The target is a DNA-binding protein, and the sequence modelled here may be only one domain of it.

Target sequence: MHSPCRSRAMVAVLNPLALTERLRVPDRTILSPSAMAGLLDLSQQELAELAGVHRNSLRVHPESPRVQDLLRNLSRLLVAMAQIQPDERQLVFHLKNTPIPAFEFATLLEVVKQGRTDDALTYLRTVAAGAAG

The starting design is a 72-residue, three-helix minibinder.

Starting design: MSKQDKIVERVIKELGLTGDLPYLVEDWFAKKKAYKDTPEGKKYLEKLKERFLEYLKKNYPEKLEKIKKVME

Co-folded model of the target and the binder:
Amino acid sequence: MHSPCRSRAMVAVLNPLALTERLRVPDRTILSPSAMAGLLDLSQQELAELAGVHRNSLRVHPESPRVQDLLRNLSRLLVAMAQIQPDERQLVFHLKNTPIPAFEFATLLEVVKQGRTDDALTYLRTVAAGAAG
Amino acid sequence: MSKQDKIVERVIKELGLTGDLPYLVEDWFAKKKAYKDTPEGKKYLEKLKERFLEYLKKNYPEKLEKIKKVME
């Protein structure tokens, strides 16, 4: 018997195996900027700034290496965060809004904007190791 | 349940907080408890409060003053 109340279908758990398919452009092998913006509740302008491209580049050249590298980096970050906080809404809220002292009070999203995704992933691995015990 | 957890639950219920606002309030009280006792922690709380007020102004302006009062 399933736990009756706390994990019903209302909890959106971020599933790493399903994330790529959820973010993929239909009929192509690239990731969708619009799907990522929707997942993270970001405007197209905010996503473009993260990628270091003009807003129109997301629509006109979604396949460009710079855009796709950002989307892959964000996907890796989401997977790593899900190890700590699998609830999708809480995960996205903290990604965008929680300042981290080790990054001069930047949020993880800002760390990605700085081009430091590997540093963010290392940090999350360290936090996960301490939390997991 | 801790005394803090009961206060947080009461705030969420009484202010009718939905969406991301329960996460914000829960995080504020947890961090306040964890960081209130050192100068470095107090600096962190100031930064956290600034971020949360910016978030509220942008996304939940109708709840801003009520939640700002809770964070005082």

Both the structures and the binding verdicts in this review come from structure prediction; nothing has been measured.

In the model, helices 2 and 3 face the target, and helix 1 makes no steady contact with it. The site combines a helical patch (target Arg89, Gln90, Phe93, His94 and Asn97) with a loop running from Thr98 through Pro99 and Pro101 to Phe105, and Glu110 lies close by. From helix 2, binder Asp20 forms a salt bridge with target Arg89, and Tyr23, Leu24 and Asp27 lie against the helical patch. From helix 3, Lys43, Tyr44, Lys47, Leu48 and Arg51 cover the loop, while Phe52 and Tyr55 reach target Phe93. Lys58 also pairs with target Glu46.

Each candidate below is compared with the working design, meaning the best one so far.

## Candidate 1: V8A + Y23W

Binding of the binder after V8A + Y23W is predicted to be better than that of the starting design. Val8 sits on helix 1 and touches nothing on the target, before or after. Tyr23, on helix 2, rests on target Arg89 and Gln90; Trp23 covers both and adds Phe93. The larger aromatic surface probably helps, although the two mutations are not separated. Some contacts lapse, including the hydrogen bond from Tyr44 to the backbone of target Pro99. Both mutations carry forward.

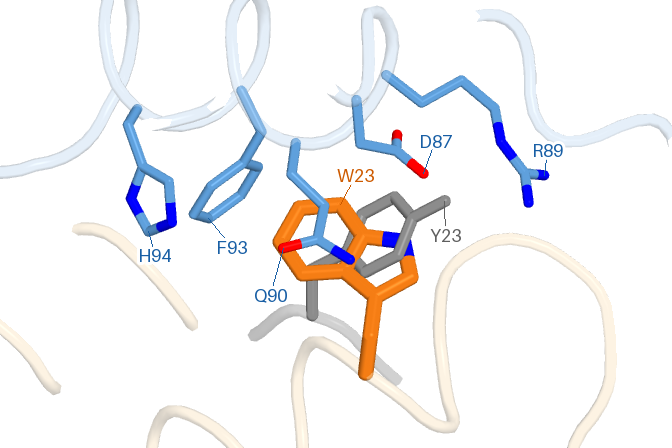
Y23W with the old side chain in gray, the new one in orange, and target residues, including Arg89, Gln90 and Phe93, in blue. In every panel, a dashed line is a polar contact in that particular model; only those that persist from model to model count as bonds in the text.

## Candidate 2: W23H + Y55L

The modelled complex suggests that W23H + Y55L, versus the working design, greatly loosens binding to the target. His23 still touches target Gln90 and Phe93 but gives up Arg89. On helix 3, Tyr55 lies against Phe93, and Leu55 makes only marginal contact there. The salt bridge between binder Asp20 and target Arg89 also disappears. A likely reason is the loss of aromatic surface at both positions, with no way to divide the blame. The working design stays as it was.

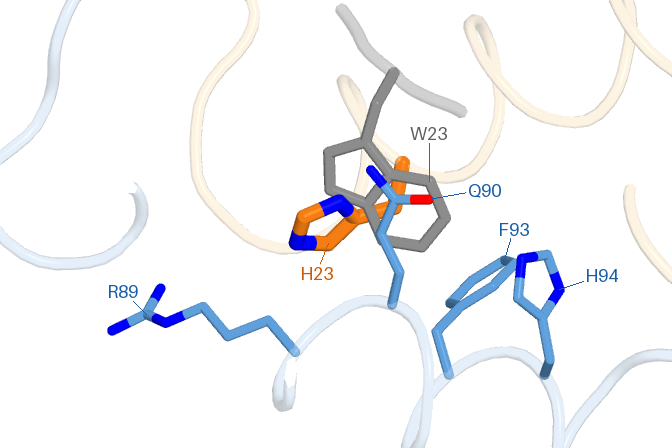
W23H beside target residues Arg89, Gln90, Phe93 and His94.

## Candidate 3: D20N + F52Y

D20N + F52Y was evaluated for its effect on binding to the target, and the computed call is favorable. On helix 2, Asn20 gives up the charged pairing with target Arg89 and lies against Phe93 instead. On helix 3, Phe52 has no steady contact in the working design, whereas Tyr52 covers target Phe93 and Asn97 and hydrogen-bonds to Thr98. Tyrosine's hydroxyl offers polar bonding that phenylalanine cannot, which plausibly contributes. The Tyr44 hydrogen bond to Pro99 also returns. Both mutations join the working design, though their shares remain unknown.

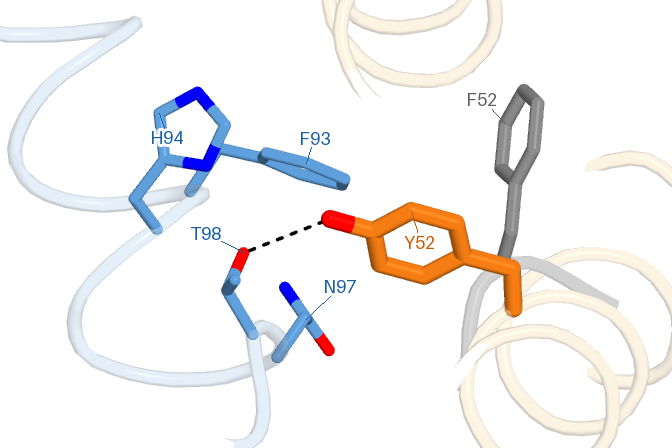
F52Y beside target residues Phe93, His94, Asn97 and Thr98.

## Candidate 4: W23F + K43E + E46K

Variant W23F + K43E + E46K, scored against the target: a large predicted loss in affinity. In the working design, Trp23 covers target Arg89, Gln90 and Phe93, and Lys43, on helix 3, lies along Phe105. Binder Glu46 has no steady contact. The variant yields no reliable placement, so its new contacts cannot be read. Reversing the charge at 43 and 46 may upset this face of helix 3, but the aromatic swap is also in play. Nothing is carried forward.

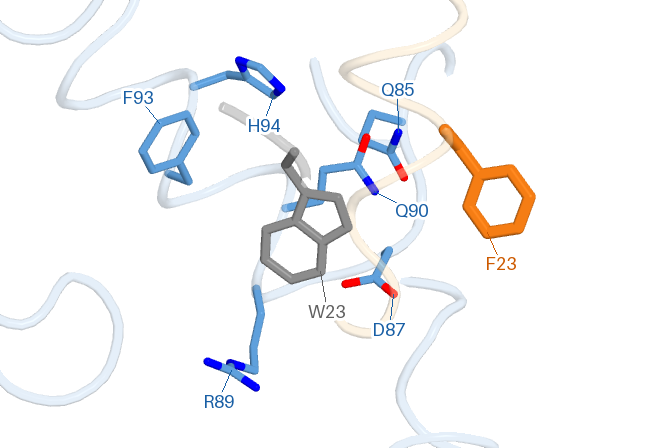
W23F laid onto the earlier design's pose, beside target residues Arg89, Gln90 and Phe93.

## Candidate 5: D27F + Y55L

Binding of the binder after D27F + Y55L is predicted to be far worse than that of the working design. On helix 2, Asp27 lies against target His94; Phe27 does too, and also reaches Thr98. Leu55 still touches target Phe93 and Asn97, as Tyr55 does. The listed contacts therefore do not explain the drop. One possibility is that replacing a charged side chain with a greasy one at 27 carries a cost that contacts do not show. The working design is unchanged.

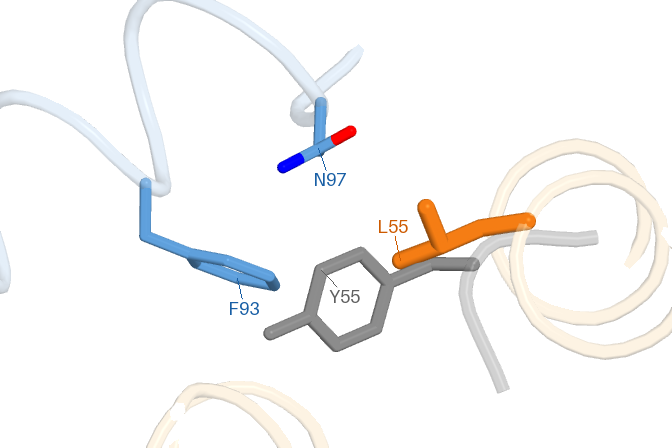
Y55L beside target residues Phe93 and Asn97.

## Candidate 6: K43E + E46K + E54K

The modelled complex suggests that K43E + E46K + E54K, versus the working design, greatly loosens binding to the target. All three positions are on helix 3, but only Lys43 has a steady contact, along target Phe105. The model cannot settle on a position for the variant, so the fate of that contact is unknown. The charge reversal at 43 is a reasonable suspect, since it alters the one contacting residue, yet it is not tested alone. The working design stands.

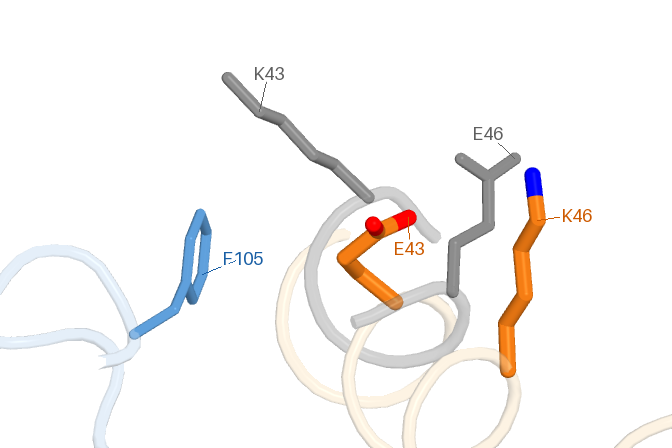
K43E and E46K laid onto the earlier design's pose, beside target Phe105.

## Candidate 7: Y35D + Y44K + R51M

Y35D + Y44K + R51M was evaluated for its effect on binding to the target, and the computed call is strongly unfavorable. Tyr35 only grazes target Pro101. Tyr44 covers Pro99, Pro101 and Phe105 and hydrogen-bonds to the backbone of Pro99. Arg51 touches Pro99, hydrogen-bonds to the backbone of Phe105 and pairs with Glu110. Methionine has no charge to offer Glu110, and lysine has no aromatic ring for the loop; either could matter. No trustworthy variant pose emerges, and all three mutations are dropped.

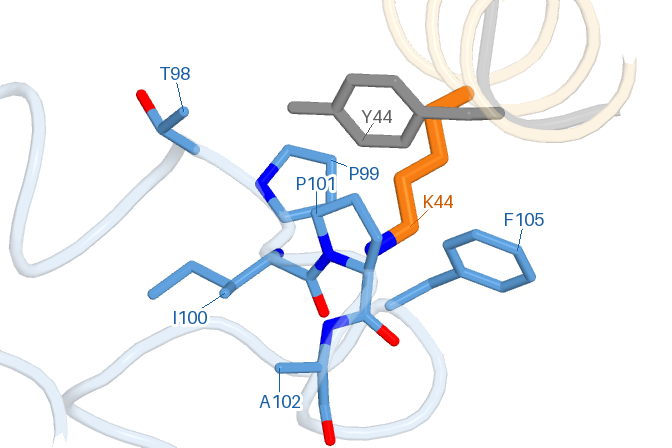
Y44K laid onto the earlier design's pose, beside target residues Pro99, Pro101 and Phe105.

## Candidate 8: L24A + D27S + Y55F

Variant L24A + D27S + Y55F, scored against the target: a large predicted loss in affinity. Before the change, Leu24 lies against target Phe93, Asp27 against His94, and Tyr55 against Phe93 and Asn97. The variant's binding position is too uncertain to say what replaces these contacts. Alanine offers much less hydrophobic surface than leucine, a plausible part of the loss, but three contacting residues change together. The working design remains in place.

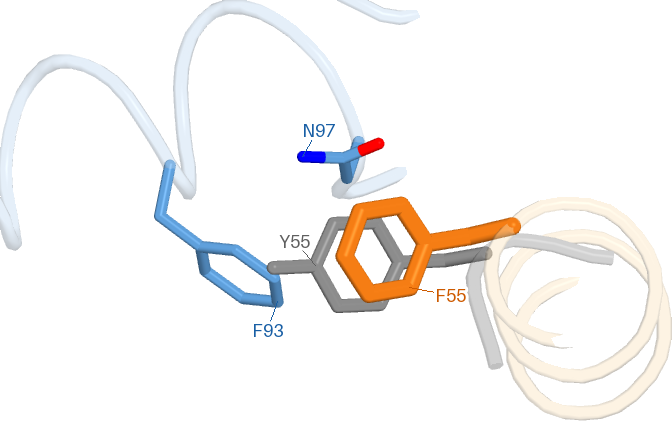
Y55F laid onto the earlier design's pose, beside target residues Phe93 and Asn97.

## Candidate 9: K47L + Y52K

Binding of the binder after K47L + Y52K is predicted to be far worse than that of the working design. Leu47 still lies against target Phe105, as Lys47 does. Lys52, however, only grazes Phe93, losing Tyr52's contact with Asn97 and its hydrogen bond to Thr98. The binder shifts: Trp23 leaves target Arg89 and Gln90 for Ile84, while the backbones of Leu15 and Gly16 bond to Arg89 and Gln90. Losing the aromatic ring at 52 is the likelier culprit. Neither mutation is retained.

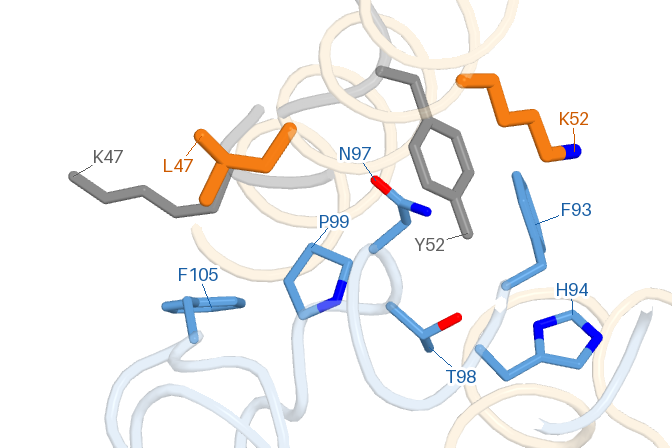
Y52K and K47L beside target residues Phe93, Asn97, Thr98 and Phe105.

## Candidate 10: Y44W + Y55F

The modelled complex suggests that Y44W + Y55F, versus the working design, greatly loosens binding to the target. Trp44 touches only target Pro99, without Tyr44's reach to Pro101 and Phe105 or its hydrogen bond to the Pro99 backbone. Phe55 meets Arg89, Gln90 and Phe93 rather than Phe93 and Asn97, because the whole binder adopts a different pose. Both mutations remove a tyrosine hydroxyl, which may matter, but they cannot be told apart. The working design holds.

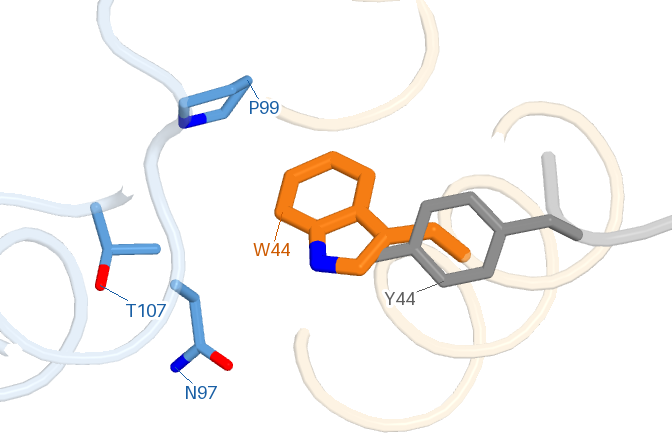
Y44W, with the old binder laid onto the new pose, beside target residues Asn97, Pro99 and Thr107.

## Candidate 11: W23Y + Y44I + Y55Q

W23Y + Y44I + Y55Q was evaluated for its effect on binding to the target, and the computed call is strongly unfavorable. The three original residues span the site: Trp23 on Arg89, Gln90 and Phe93, Tyr44 on the proline-rich loop, and Tyr55 on Phe93 and Asn97. Isoleucine and glutamine both lack an aromatic ring, a plausible weakness here. The prediction gives no dependable variant pose, so the contribution of each mutation stays open. None is adopted.

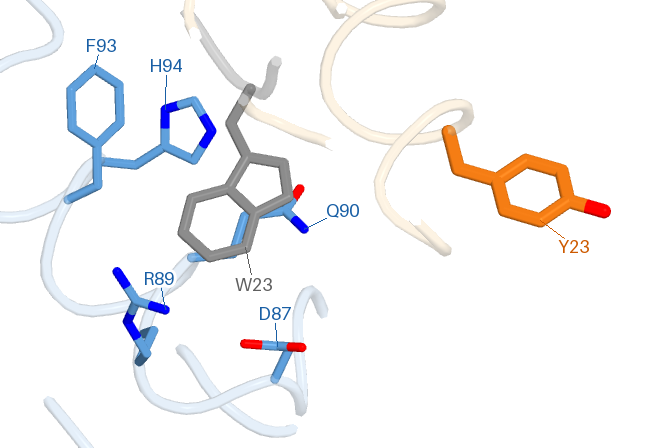
W23Y laid onto the earlier design's pose, beside target residues Arg89, Gln90 and Phe93.

## Candidate 12: N20G + Y44P + K47R

Variant N20G + Y44P + K47R, scored against the target: a large predicted loss in affinity. Gly20 drops Asn20's contact with target Phe93. Pro44 still meets Pro99 and Phe105 but loses Pro101 and the hydrogen bond. Arg47 only skims Phe105. The binder moves, and Arg51 leaves Pro99, while Tyr35 and Glu40 take up contacts with Phe105. Proline fits poorly inside a helix, which may contribute to the shift. The working design stays put.

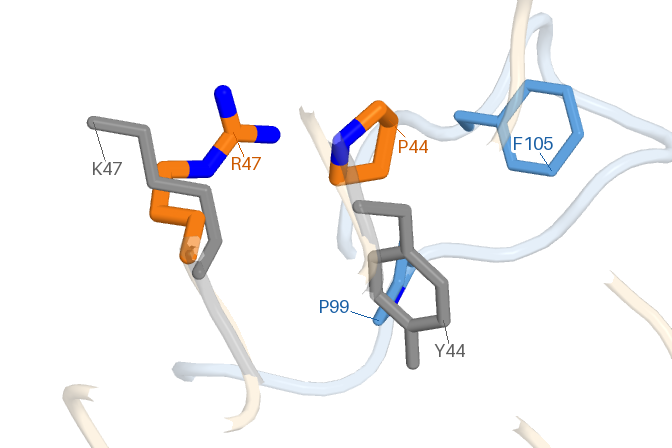
Y44P and K47R, with the old binder laid onto the new pose, beside target residues Pro99 and Phe105.

## Candidate 13: W23F + Y52Q

Binding of the binder after W23F + Y52Q is predicted to be far worse than that of the working design. Trp23 covers target Arg89, Gln90 and Phe93; Tyr52 lies on Phe93 and Asn97 and hydrogen-bonds to Thr98. Glutamine is polar but has no ring to set against Phe93, so Y52Q may be costly. The variant has no well-defined pose to confirm this, and W23F changes alongside it. Both mutations are set aside.

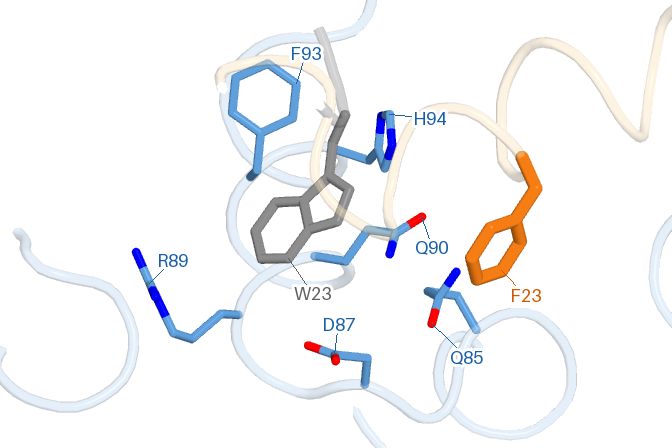
W23F laid onto the earlier design's pose, beside target residues Arg89, Gln90 and Phe93.

## Candidate 14: P22A + W23F + E54K

The modelled complex suggests that P22A + W23F + E54K, versus the working design, tightens binding to the target. Phe23 meets the same target residues as Trp23: Arg89, Gln90 and Phe93. Position 22, on helix 2, and position 54, on helix 3, have no steady contact before or after. The contacts therefore do not account for the gain. Replacing a proline within a helix might help the fold, but that is only a guess. All three mutations enter the working design.

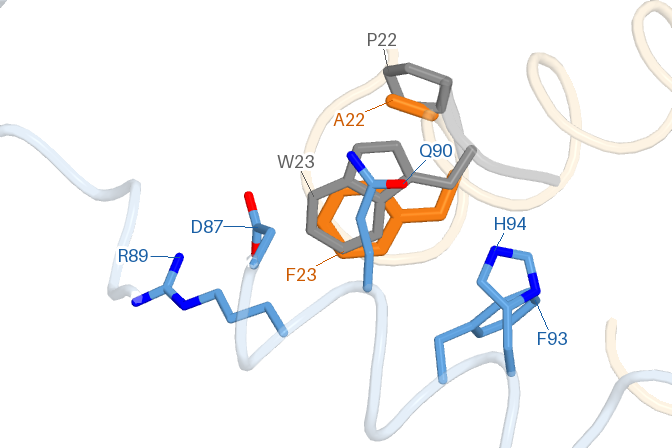
W23F and P22A beside target residues Arg89, Gln90, Phe93 and His94.

## Candidate 15: F23L + Y52T + Y55F

F23L + Y52T + Y55F was evaluated for its effect on binding to the target, and the computed call is strongly unfavorable. In the working design, Phe23, Tyr52 and Tyr55 all lie against target Phe93, and Tyr52 also bonds to Thr98. Leucine and threonine take two aromatic rings away from this patch, a likely source of trouble. The variant cannot be placed with confidence, and the three effects remain entangled. The working design is kept.

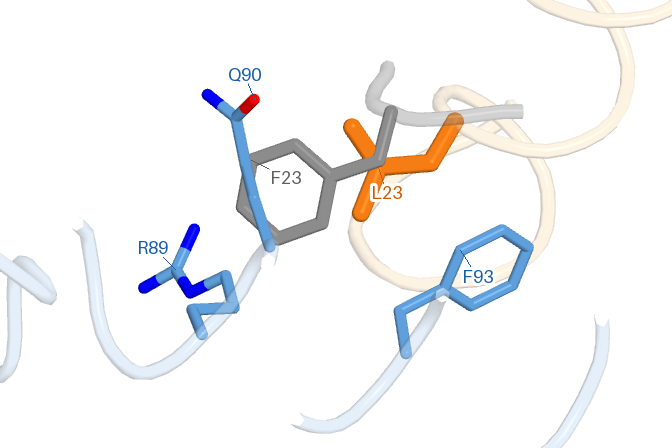
F23L beside target residues Arg89, Gln90 and Phe93.

## Candidate 16: E26L + K31Q

Variant E26L + K31Q, scored against the target: a large predicted loss in affinity. Both residues are on helix 2 and lie at the margin, Glu26 grazing target Gln90 and Lys31 grazing Thr98; Leu26 and Gln31 make no steady contact. Elsewhere, Phe23 trades Arg89 for His94, Asp27 leaves His94, and Tyr44 loses its hydrogen bond to Pro99. Both mutations remove a charge, but these modest rearrangements hardly explain so large a drop. Neither goes forward.

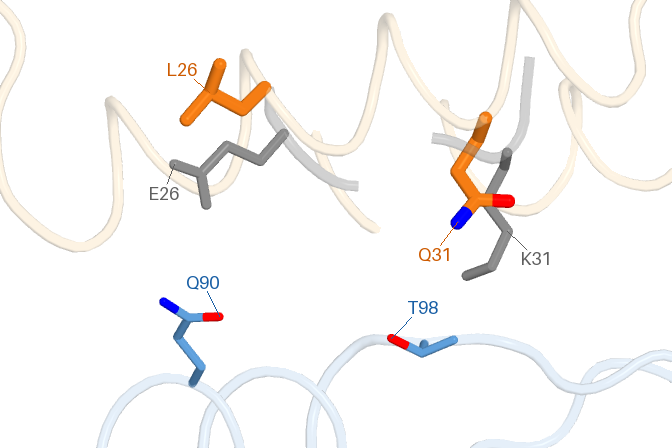
E26L and K31Q beside target residues Gln90 and Thr98.

## Candidate 17: E26P + K43F

Binding of the binder after E26P + K43F is predicted to be far worse than that of the working design. Phe43 still lies against target Phe105, as Lys43 does. Pro26 has no steady contact, and the binder shifts: Asn20 leaves Phe93, Phe23 leaves Arg89 and Gln90, and Leu15 and Leu17 move onto the helical patch. A proline within helix 2 may disturb that helix, although K43F is not cleared. The working design does not change.

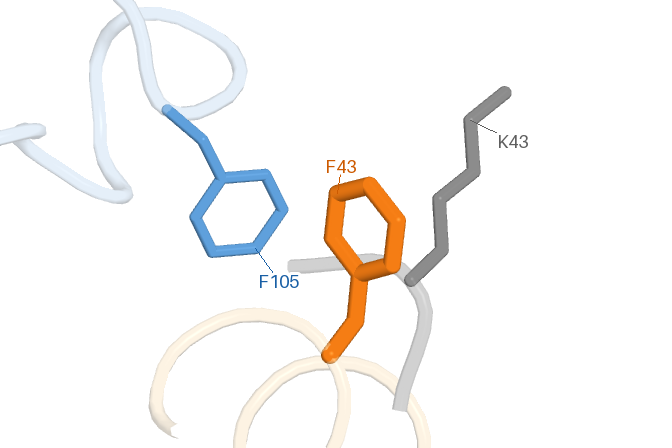
K43F, with the old binder laid onto the new pose, beside target Phe105.

## Candidate 18: A8V + Y52F

The modelled complex suggests that A8V + Y52F, versus the working design, greatly loosens binding to the target. Ala8 touches nothing on the target. Tyr52 covers Phe93 and Asn97 and hydrogen-bonds to Thr98. Phenylalanine keeps the ring but cannot make that bond, a plausible reason for the loss. The variant's pose is unresolved, however, and A8V could act through the fold. Both mutations are left out.

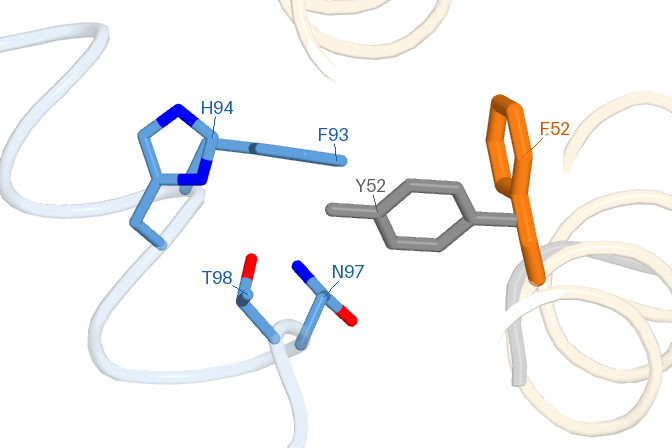
Y52F laid onto the earlier design's pose, beside target residues Phe93, Asn97 and Thr98.

## Candidate 19: D27A + R51K

D27A + R51K was evaluated for its effect on binding to the target, and the computed call is strongly unfavorable. Asp27 lies against target His94. Arg51 touches Pro99, hydrogen-bonds to the backbone of Phe105 and pairs with Glu110. Lysine retains the positive charge, so charge alone may not satisfy this position, but D27A removes a contacting side chain at the same time. No clear variant pose is available to separate them. The working design stands.

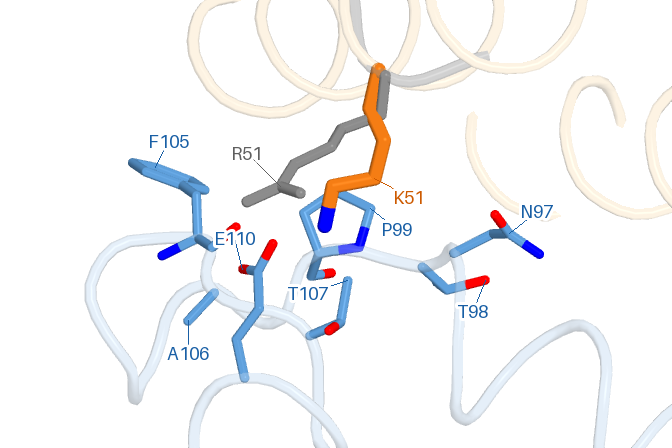
R51K laid onto the earlier design's pose, beside target residues Pro99, Phe105 and Glu110.

## Where the design ends up

The best design is the one from candidate 14. It carries V8A, D20N, P22A, Y23F, F52Y and E54K relative to the start, and is predicted to bind far better than the starting design.

Final design: MSKQDKIAERVIKELGLTGNLAFLVEDWFAKKKAYKDTPEGKKYLEKLKERYLKYLKKNYPEKLEKIKKVME

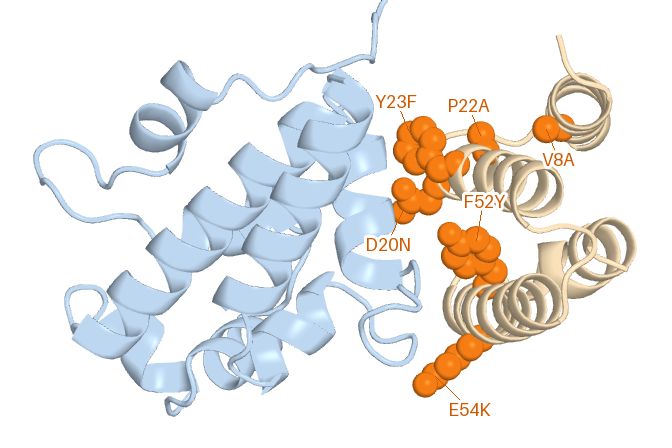
The whole final complex, with the target in pale blue, the binder in pale orange, and the side chains that differ from the start as orange spheres.

## What this target wants from a binder

The predictions favor an aromatic cluster around target Phe93. Position 23 wants a ring: tryptophan and phenylalanine both appear in improved designs, while histidine and leucine appear only in losing combinations. Position 52 favors tyrosine, which pairs a ring with a hydrogen bond to Thr98; lysine, glutamine, threonine and phenylalanine all fall in losing combinations. Tyrosine is also the safest choice at 55, and leucine at 24, though neither is tested alone.

Along the loop, Tyr44 and Arg51 look like the anchors. Every replacement tried at either position comes with a large predicted loss, always alongside other mutations. Lys43 and Lys47 are best left as they are; the charge swap at 43 and 46 fails in both combinations that contain it. Asp27 also merits keeping, even though the contacts do not show why.

Away from the interface, alanine at 8 and 22 and lysine at 54 are compatible with improvement, without proof that any of them causes it. The predictions advise against placing proline within the binding helices, stripping rings from the Phe93 patch, and assuming that a preserved contact means preserved binding.